User: One arginine near the end of the target's chain draws a crowd. In the starting model, an aspartate, a tyrosine, a leucine and a serine of the binder all touch it, while a binder lysine of the same charge sits close by. The target is a prophage protein from Flavobacterium, perhaps one domain of it, and the binder is a nanobody. Residues are numbered sequentially along each chain.
Target: MSTSKINKFLCSFFGHKMITTRNVTNHFKEYQCSCCGLELTNDLKGHKTFLTPELKEINEILISLHHKRHFSV
Starting binder: QVQLVESGGGLVQAGGSLRLSCGASGTTSEFLDMGWYRQASGKQRELVASIIGEVGTDYADSVKGRFTISRDNAKNTVYLQMNSLKPEDTAVYYCKAARVLRRKLYEYWGQGTQVTVSS

Co-folded model of the target and the binder:
């Protein structure tokens, strides 16, 4: 059994340990499980959901928007 | 073509309240981001408040606790409730909306509405 499969099993049994990996805006973040690497983000309603490629692209746009508002107004 | 139309501006005494509205026409799609900017005479345009999705509110420090942004996605409309108004809030207020089409951000601006707060 690979290390990745063992870690996914342990997270299933003990739960995920989610760490913030990126601040997108004040209310939107990216997360990763420190054990198995599961990636989550906030959807537009604020709920945690899987960090899909589509949401990752939206998050890049939000980062750029947030930066423009706070640093170039 | 997308058009943003502000309403609700006017003259008000200090301590008073106003509610700005901004409706979007020319599209049925929802916007990722809607918000309000203001420009006082001789100053740069500044963010007042924005809302991303349903929960991503952001406010200028000078208006926190006094102004509240909200949106009605069914009407493609954003609101700014302005309470405890001060003379320094006097400015032209601009509505802004942004959406993503085919992985690109498109931004739209209203023509602005004057808010004047007398002492």
């Amino acid at each position: 059994m690979s290390t990745s499969k063992i870690n996914k099993f342990l997270c299933s049994f003990f739960g995920h340990k989610m760490i913030t990996t990126r601040n997108v805006t004040n209310h939107f973040k990216e997360y990763q499980c420190s054990c198995c690497g599961l990636e989550l983000t906030n959807d537009l309603k604020g709920h945690k959901t899987f960090l899909t490629p589509e949401l990752k692209e939206i998050n890049e746009i939000l980062i750029s928007l947030h930066h423009k508002r706070h640093f170039s107004v | 073509q997308v058009q943003l139309v502000e309403s609700g501006g006017g003259l008000v005494q200090a301590g008073g309240s106003l509610r700005l509205s901004c409706g979007a026409s020319g599209t049925t799609s929802e916007f990722l981001d809607m918000g309000w900017y203001r420009q006082a005479s001789g100053k740069q345009r500044e963010l007042v408040a924005s809302i991303i999705g349903e929960v991503g509110t952001d406010y200028a420090d000078s208006v926190k606790g006094r102004f509240t942004i909200s949106r009605d996605n069914a009407k493609n409309t954003v609101y700014l409730q302005m309470n405890s108004l001060k003379p320094e809030d006097t400015a032209v207020y601009y509505c802004k909306a942004a959406r993503v089409l085919r992985r690109k951000l498109y931004e739209y601006w209203g023509q602005g509405t004057q808010v004047t707060v007398s002492s």
What do the answers here rest on?

Expert: On computation alone. The structures are modelled, and each effect comes from comparing how favorably a prediction model rates the interface before and after a replacement; nothing is measured. The arginine is the target's Arg69. Elsewhere, the binder's CDR2 lies along the target's Phe28, Leu44 and Lys45, and its CDR3 reaches the target's Glu57, Ile61 and Leu65, which sit on helices.

User: Round one is isoleucine 52 to phenylalanine. Ile52 is in CDR2 and rests against the target's Phe28 and Leu62. Does a larger, aromatic side chain suit that spot?

Expert: It is predicted to be harmful, so the starting design remains the parent. The model cannot place the new complex with confidence, so there are no contacts to read. Phenylalanine may simply be too big for the space between Phe28 and Leu62.

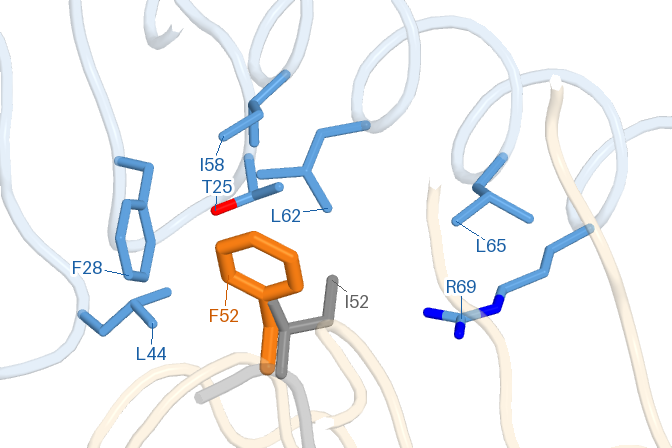
Isoleucine 52 to phenylalanine, with the old side chain in gray, the new one in orange and target residues, including Phe28, Leu62 and Arg69, in blue. Each close-up shows one of several predicted models, with close polar atoms joined by dashes; a bond that most other predictions lack is treated as absent in the text.

User: Same position, other direction: isoleucine 52 to threonine, which is smaller and more polar. The isoleucine's contacts are still Phe28 and Leu62.

Expert: Predicted binding is improved, and this version becomes the parent. Thr52 still touches both Phe28 and Leu62. Around it, the binder's Asp58 gains a salt bridge with Arg69 and its Glu107 gains one with the target's Lys68, while Tyr37 lets go of Arg69 and Leu105 of Ile61. Lower bulk at 52 is a plausible reason, since it also fits the phenylalanine result.

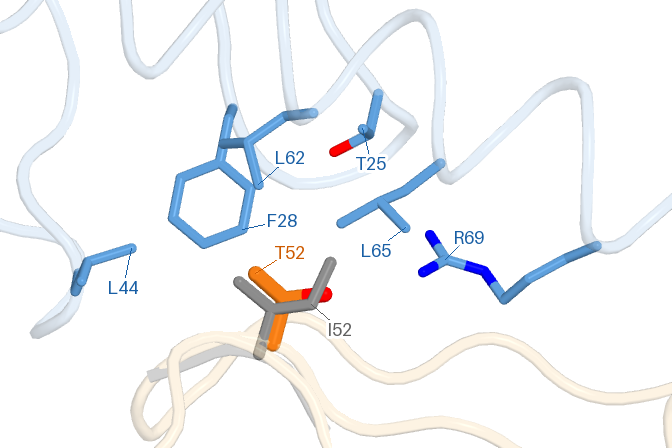
Isoleucine 52 to threonine, beside Phe28, Leu62 and Arg69 of the target.

User: Now the aspartate on that arginine. Asp33, in CDR1, forms a salt bridge with the target's Arg69. The replacement is aspartate 33 to valine, which gives up the charge. What follows?

Expert: Predicted affinity rises, and valine 33 joins the parent. The binder settles differently: Val33 now rests against the target's Phe71. The side chain of Tyr37 hydrogen-bonds to the backbone of Phe71, and Leu47 moves from Arg69 to Phe71 and Ser72. A greasy side chain probably suits an aromatic neighbor better than a charged one does, and here that seems to outweigh the lost salt bridge.

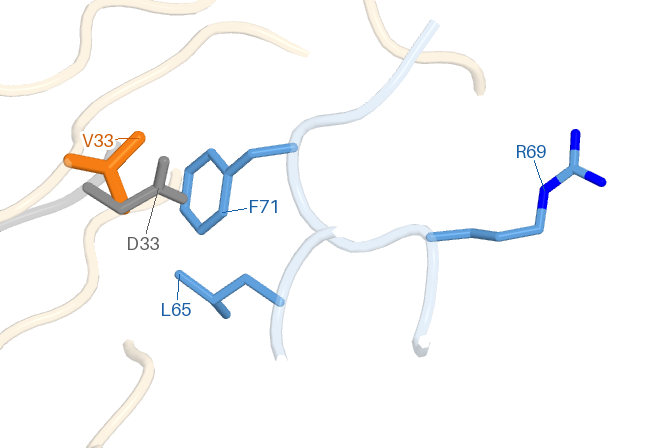
Aspartate 33 to valine, with Leu65, Arg69 and Phe71 of the target.

User: Next, threonine 57 to isoleucine, in CDR2. Thr57 makes a hydrogen bond to the target's His27 through its own backbone. Does the side chain matter?

Expert: Apparently so: the replacement is expected to help, and it is carried into the parent. The backbone bond to His27 survives, as it can when only the side chain changes. Nearby, Val55 picks up contacts with the target's Phe28 and Gly46. The benefit may come from the added greasy surface, although the isoleucine side chain shows no new contact of its own.

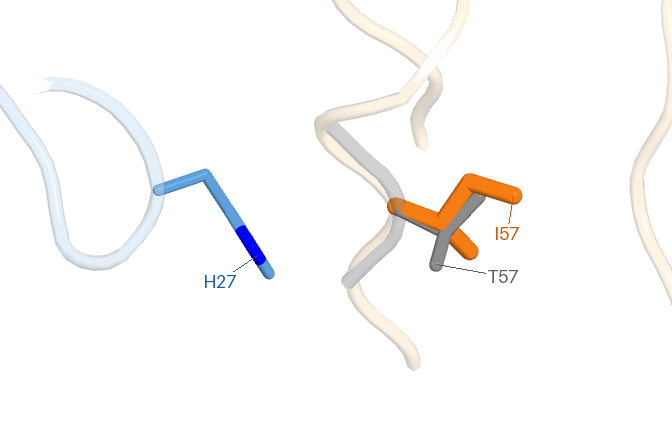
Threonine 57 to isoleucine, next to His27 of the target.

User: Glycine 53 to leucine comes next. Gly53 is in CDR2 and only grazes the target's Leu44. Would a greasy side chain make more of that leucine?

Expert: The change is predicted to be strongly harmful, and the parent stays as it is. No trustworthy placement of the binder emerges, so the contacts cannot explain the drop. One inference is that this tight spot has no room for a large side chain.

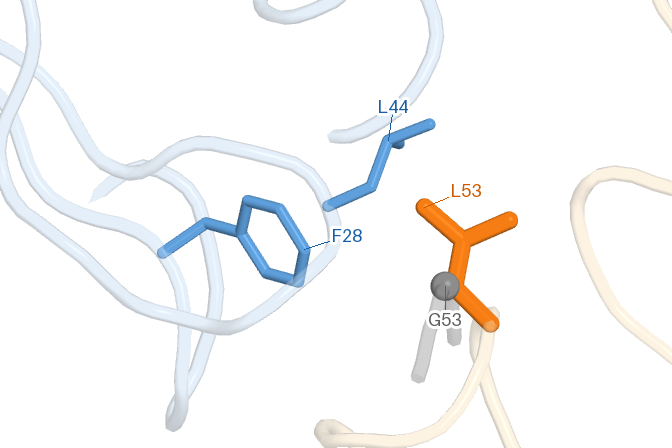
Glycine 53 to leucine, near Phe28 and Leu44 of the target.

User: What about tyrosine 59 to leucine? Tyr59, at the end of CDR2, has just a marginal contact with the target's Val73.

Expert: That one is predicted to be harmless, with no real gain either, so the parent is kept. Leu59 has the same marginal contact with Val73. A residue this far out on the edge probably has little to lose.

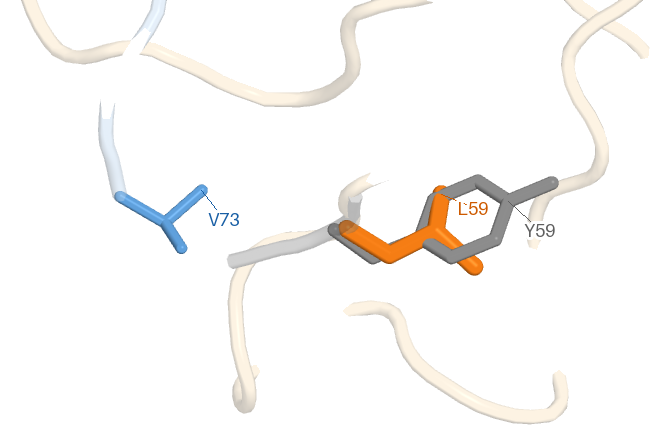
Tyrosine 59 to leucine, near Val73 of the target.

User: Back to position 33, with valine 33 to glutamate. Val33 rests against the target's Phe71, and the replacement restores a negative charge, on a longer side chain than the original aspartate.

Expert: Predicted affinity falls sharply, and valine stays. Glu33 does form a salt bridge with Arg69 and also touches the target's Leu65. But the binder shifts, and Val33, Tyr37 and Leu47 all lose their contacts with Phe71. As with aspartate, the bond to Arg69 seems to be worth less than the greasy contact it displaces.

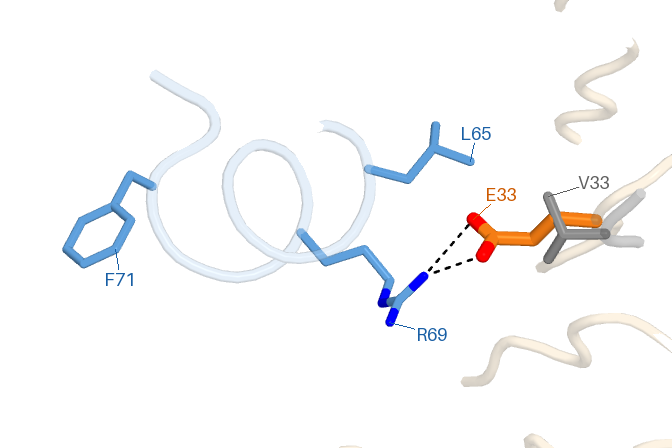
Valine 33 to glutamate, with Leu65, Arg69 and Phe71 of the target.

User: On to CDR3 and arginine 103 to lysine. Arg103 lies against the target's Glu57 and forms a salt bridge with it. Lysine keeps the positive charge.

Expert: Predicted binding is essentially unchanged, and the parent keeps its arginine. Lys103 still lies against Glu57, but the salt bridge no longer appears. That bridge may contribute little here.

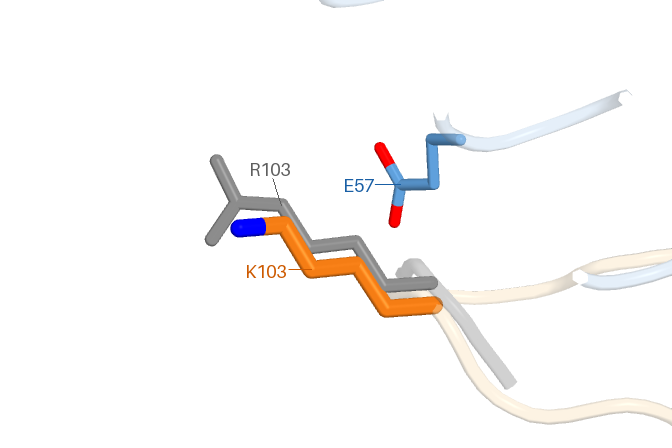
Arginine 103 to lysine, facing Glu57 of the target.

User: Then glycine 56 to alanine, in CDR2. Gly56 has only slight contact with the target's His27 and Phe28, and alanine adds a single methyl group.

Expert: It makes no clear difference to the prediction, so the parent is retained. Ala56 sits more firmly against His27 and Phe28, but Thr52 loses Leu62, and Val55 loses Phe28 and Gly46. The gains and losses plausibly cancel.

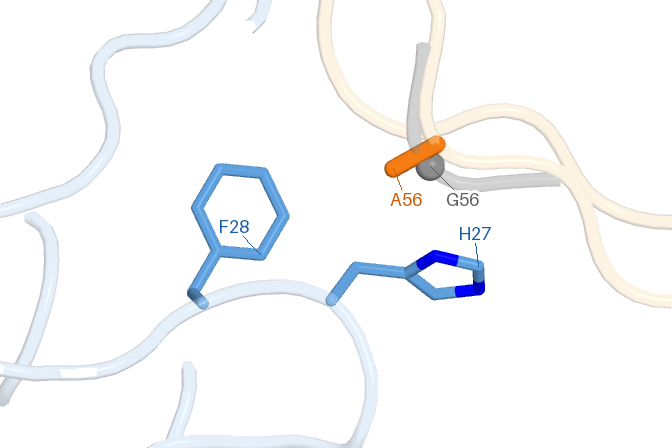
Glycine 56 to alanine, beside His27 and Phe28 of the target.

User: Position 103 again: arginine 103 to asparagine. The arginine's contact and salt bridge with Glu57 are both at stake, and this time the charge goes too.

Expert: This is another neutral result, with predicted binding about level, and the parent does not change. Asn103 scarcely reaches Glu57. Together with the lysine result, this suggests that the contact with Glu57 is not critical.

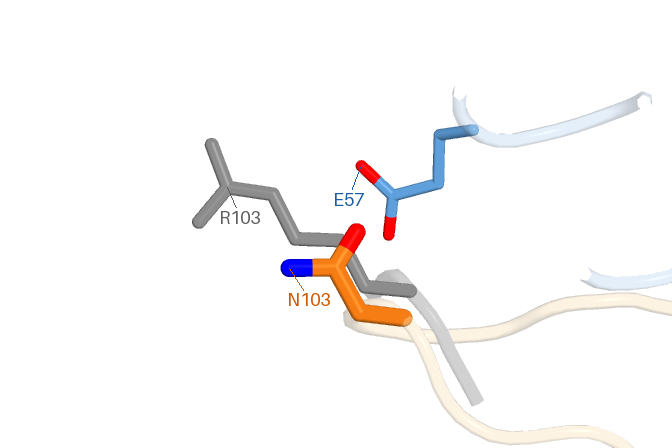
Arginine 103 to asparagine, facing Glu57 of the target.

User: Glutamate 54 to valine is next. In CDR2, Glu54 shares a backbone-to-backbone hydrogen bond with the target's Leu44 and lies against the target's Lys45.

Expert: The replacement is expected to hurt badly, so glutamate remains in the parent. Val54 keeps both the backbone bond and the contact with Lys45. The only listed loss is between the binder's Glu107 and the target's His70, which hardly accounts for so large a drop. Losing a negative charge beside a lysine may be part of it.

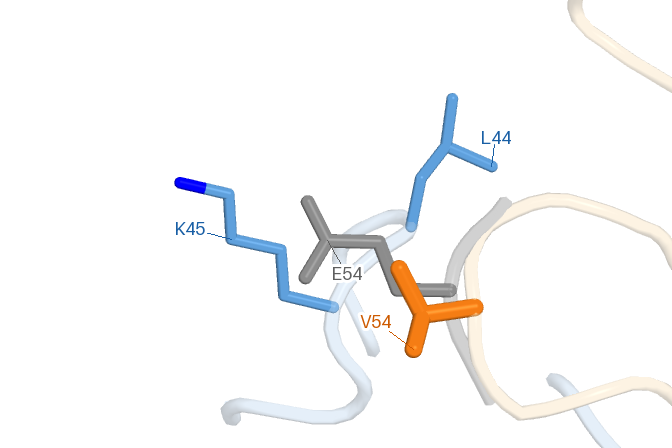
Glutamate 54 to valine, next to Leu44 and Lys45 of the target.

User: In CDR1, consider leucine 32 to tryptophan. Leu32 rests against the target's Leu44 and Leu62, so the surroundings are greasy.

Expert: Predicted binding is greatly reduced, and leucine stays. The model finds no placement it trusts, so the contacts are silent. Tryptophan is much larger than leucine, and size is the likeliest problem.

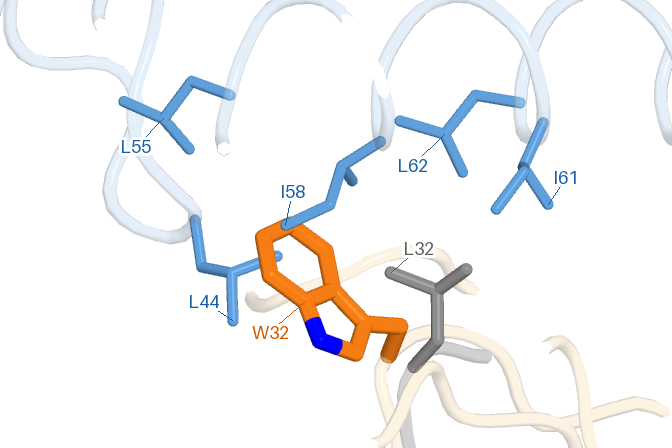
Leucine 32 to tryptophan, among Leu44, Ile61 and Leu62 of the target.

User: Glycine 56 returns, this time to aspartate. The glycine only skims His27 and Phe28, and aspartate could offer hydrogen bonds.

Expert: It does offer them, yet the change is predicted to be very harmful, and the parent stands. Asp56 bonds to the target's Thr25 and His27, including the backbone of His27. Meanwhile the binder shifts, and Val33, Tyr37 and Leu47 lose Phe71. The new polar bonds probably do not repay that loss.

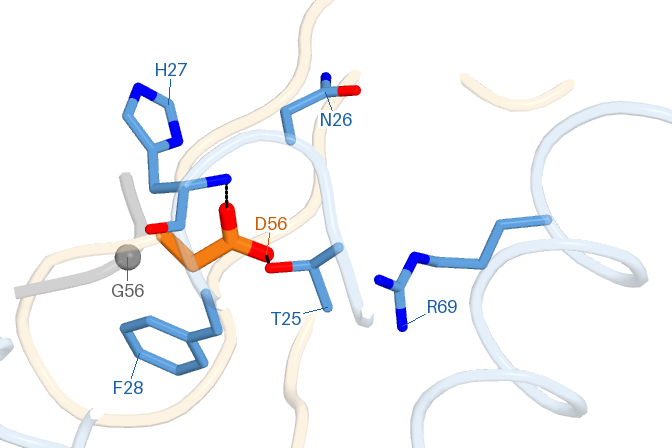
Glycine 56 to aspartate, with Thr25, His27 and Phe28 of the target.

User: Now valine 55 to lysine, also in CDR2. Val55 rests against the target's Phe28, Lys45 and Gly46.

Expert: Predicted affinity drops a long way, and valine is kept. Lys55 touches only Gly46, having lost Phe28 and Lys45. Putting a positive charge near the target's own lysine, in place of a greasy side chain, is a likely cause.

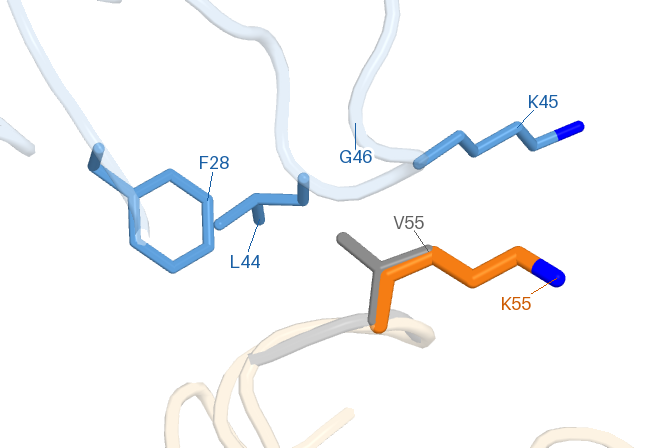
Valine 55 to lysine, near Phe28, Lys45 and Gly46 of the target.

User: Glycine 56 to isoleucine: the same slight contacts with His27 and Phe28 as before, but now a bulky greasy side chain.

Expert: This is predicted to be severely harmful, so glycine holds its place in the parent. The complex cannot be modelled with confidence. Since alanine is tolerated here, the bulk of isoleucine is the probable obstacle.

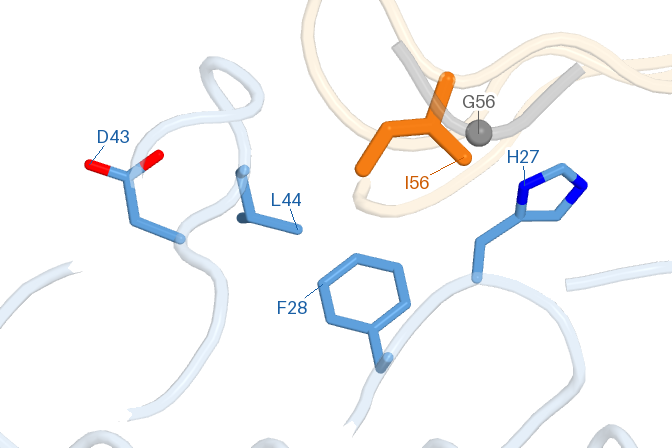
Glycine 56 to isoleucine, near His27, Phe28 and Leu44 of the target.

User: And glycine 56 to glutamate, an acid one carbon longer than aspartate? The glycine's contacts with His27 and Phe28 are as slight as ever.

Expert: It is expected to hurt a great deal, and the parent is unchanged. Glu56 bonds to Thr25 and His27 and also touches the target's Asn26 and Phe28. Again the binder shifts, and Val33, Tyr37 and Leu47 come away from Phe71. As with aspartate, the local polar gains seem to cost more than they bring.

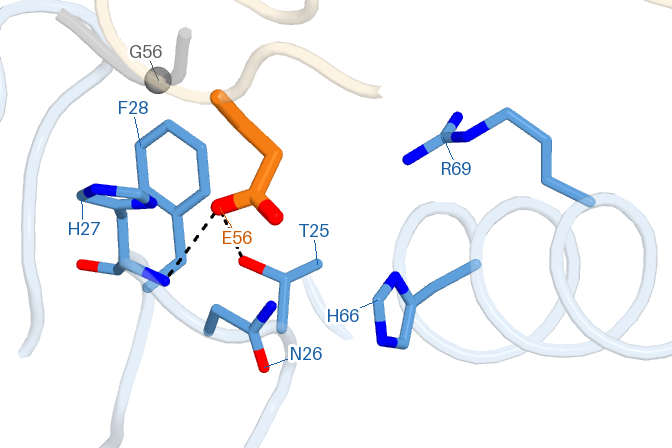
Glycine 56 to glutamate, with Thr25, His27 and Arg69 of the target.

User: Aspartate 58 to glutamate keeps the charge and adds length. In the parent, this CDR2 aspartate hydrogen-bonds to the target's His27.

Expert: Even so, predicted binding is much reduced, and aspartate stays. Glu58 forms a salt bridge with Arg69 instead. Leu47 goes to Arg69 as well, and the contacts of Val33, Tyr37 and Leu47 with Phe71 disappear. The extra length may be what favors this poorer arrangement.

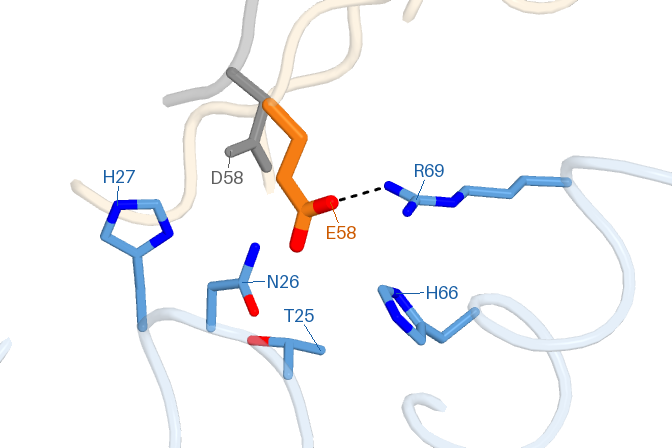
Aspartate 58 to glutamate, with His27 and Arg69 of the target.

User: Glycine 53 to alanine is a gentler test of that position. The glycine still does no more than brush Leu44.

Expert: Gentle or not, it is predicted to be highly harmful, and glycine remains. Once more there is no dependable placement to examine. With leucine failing too, even a small side chain appears to be unwelcome at 53, though the contacts cannot show why.

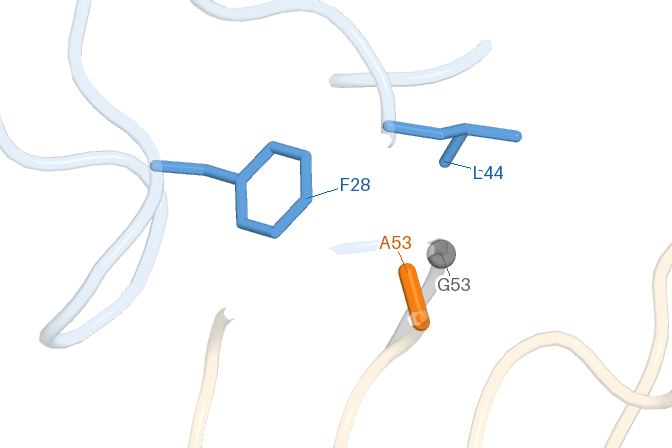
Glycine 53 to alanine, near Phe28 and Leu44 of the target.

User: Finally, leucine 105 to isoleucine, in CDR3. Leu105 rests against the target's Ile61 and Leu65.

Expert: Predicted affinity neither rises nor falls appreciably, so the parent keeps leucine. Ile105 touches the same two residues. The two side chains are equally greasy and similar in size, which fits the result.

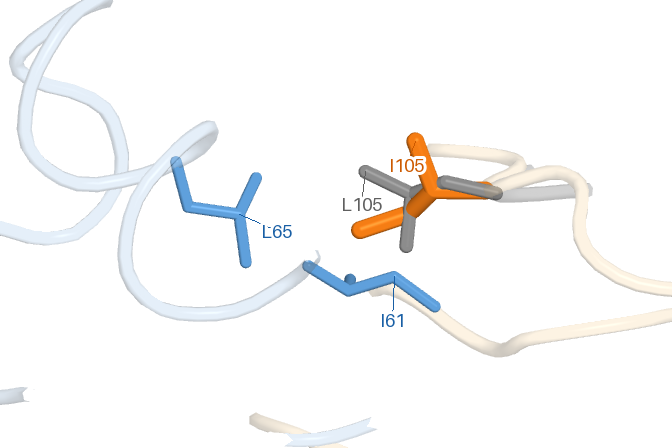
Leucine 105 to isoleucine, against Ile61 and Leu65 of the target.

User: Which design comes out on top, and how does it compare with the start?

Expert: The best is the parent with three replacements: isoleucine 52 to threonine, aspartate 33 to valine and threonine 57 to isoleucine. Each improved the prediction in its turn, and together they are predicted to be far better than the start. The modelled interface carries only moderate confidence, and whether the design really binds is unknown.
Final binder: QVQLVESGGGLVQAGGSLRLSCGASGTTSEFLVMGWYRQASGKQRELVASITGEVGIDYADSVKGRFTISRDNAKNTVYLQMNSLKPEDTAVYYCKAARVLRRKLYEYWGQGTQVTVSS

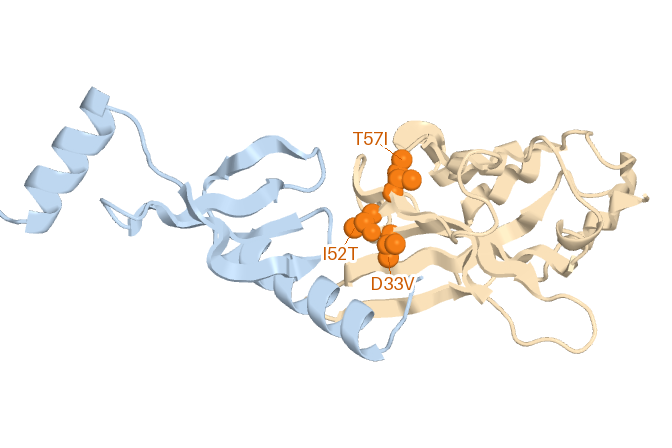
The whole final complex, with the target in pale blue, the binder in pale orange and the side chains that differ from the start as orange spheres.

User: So what does this target want from a binder?

Expert: Above all, the predictions favor greasy contact with Phe71 over a salt bridge to Arg69. Valine at 33 does better than either acid, and the harmful acids at 56 and 58 also coincide with losing Phe71. Tyr37 and Leu47 share that contact, but neither was varied.

In CDR2, small or well-fitted side chains are favored. Position 52 prefers threonine to isoleucine or phenylalanine, and 53 should stay glycine. Position 56 accepts glycine or alanine but not isoleucine or an acid. Valine suits 55, beside Phe28 and Lys45, where lysine does not. Isoleucine is favored over threonine at 57, while the backbone there bonds to His27. Glutamate at 54 and aspartate at 58 are worth keeping, although the contacts explain the first only weakly.

Leucine at 32 fits against Leu44 and Leu62, and tryptophan should be avoided. In CDR3, position 105 needs a greasy side chain for Ile61 and Leu65 as far as tested, with leucine and isoleucine equivalent. Positions 59 and 103 look forgiving, which leaves them open to change for other reasons.

The broader lesson is that a new hydrogen bond or salt bridge is no guarantee of a better prediction. It has to be weighed against the contacts that are lost when the binder shifts to make it.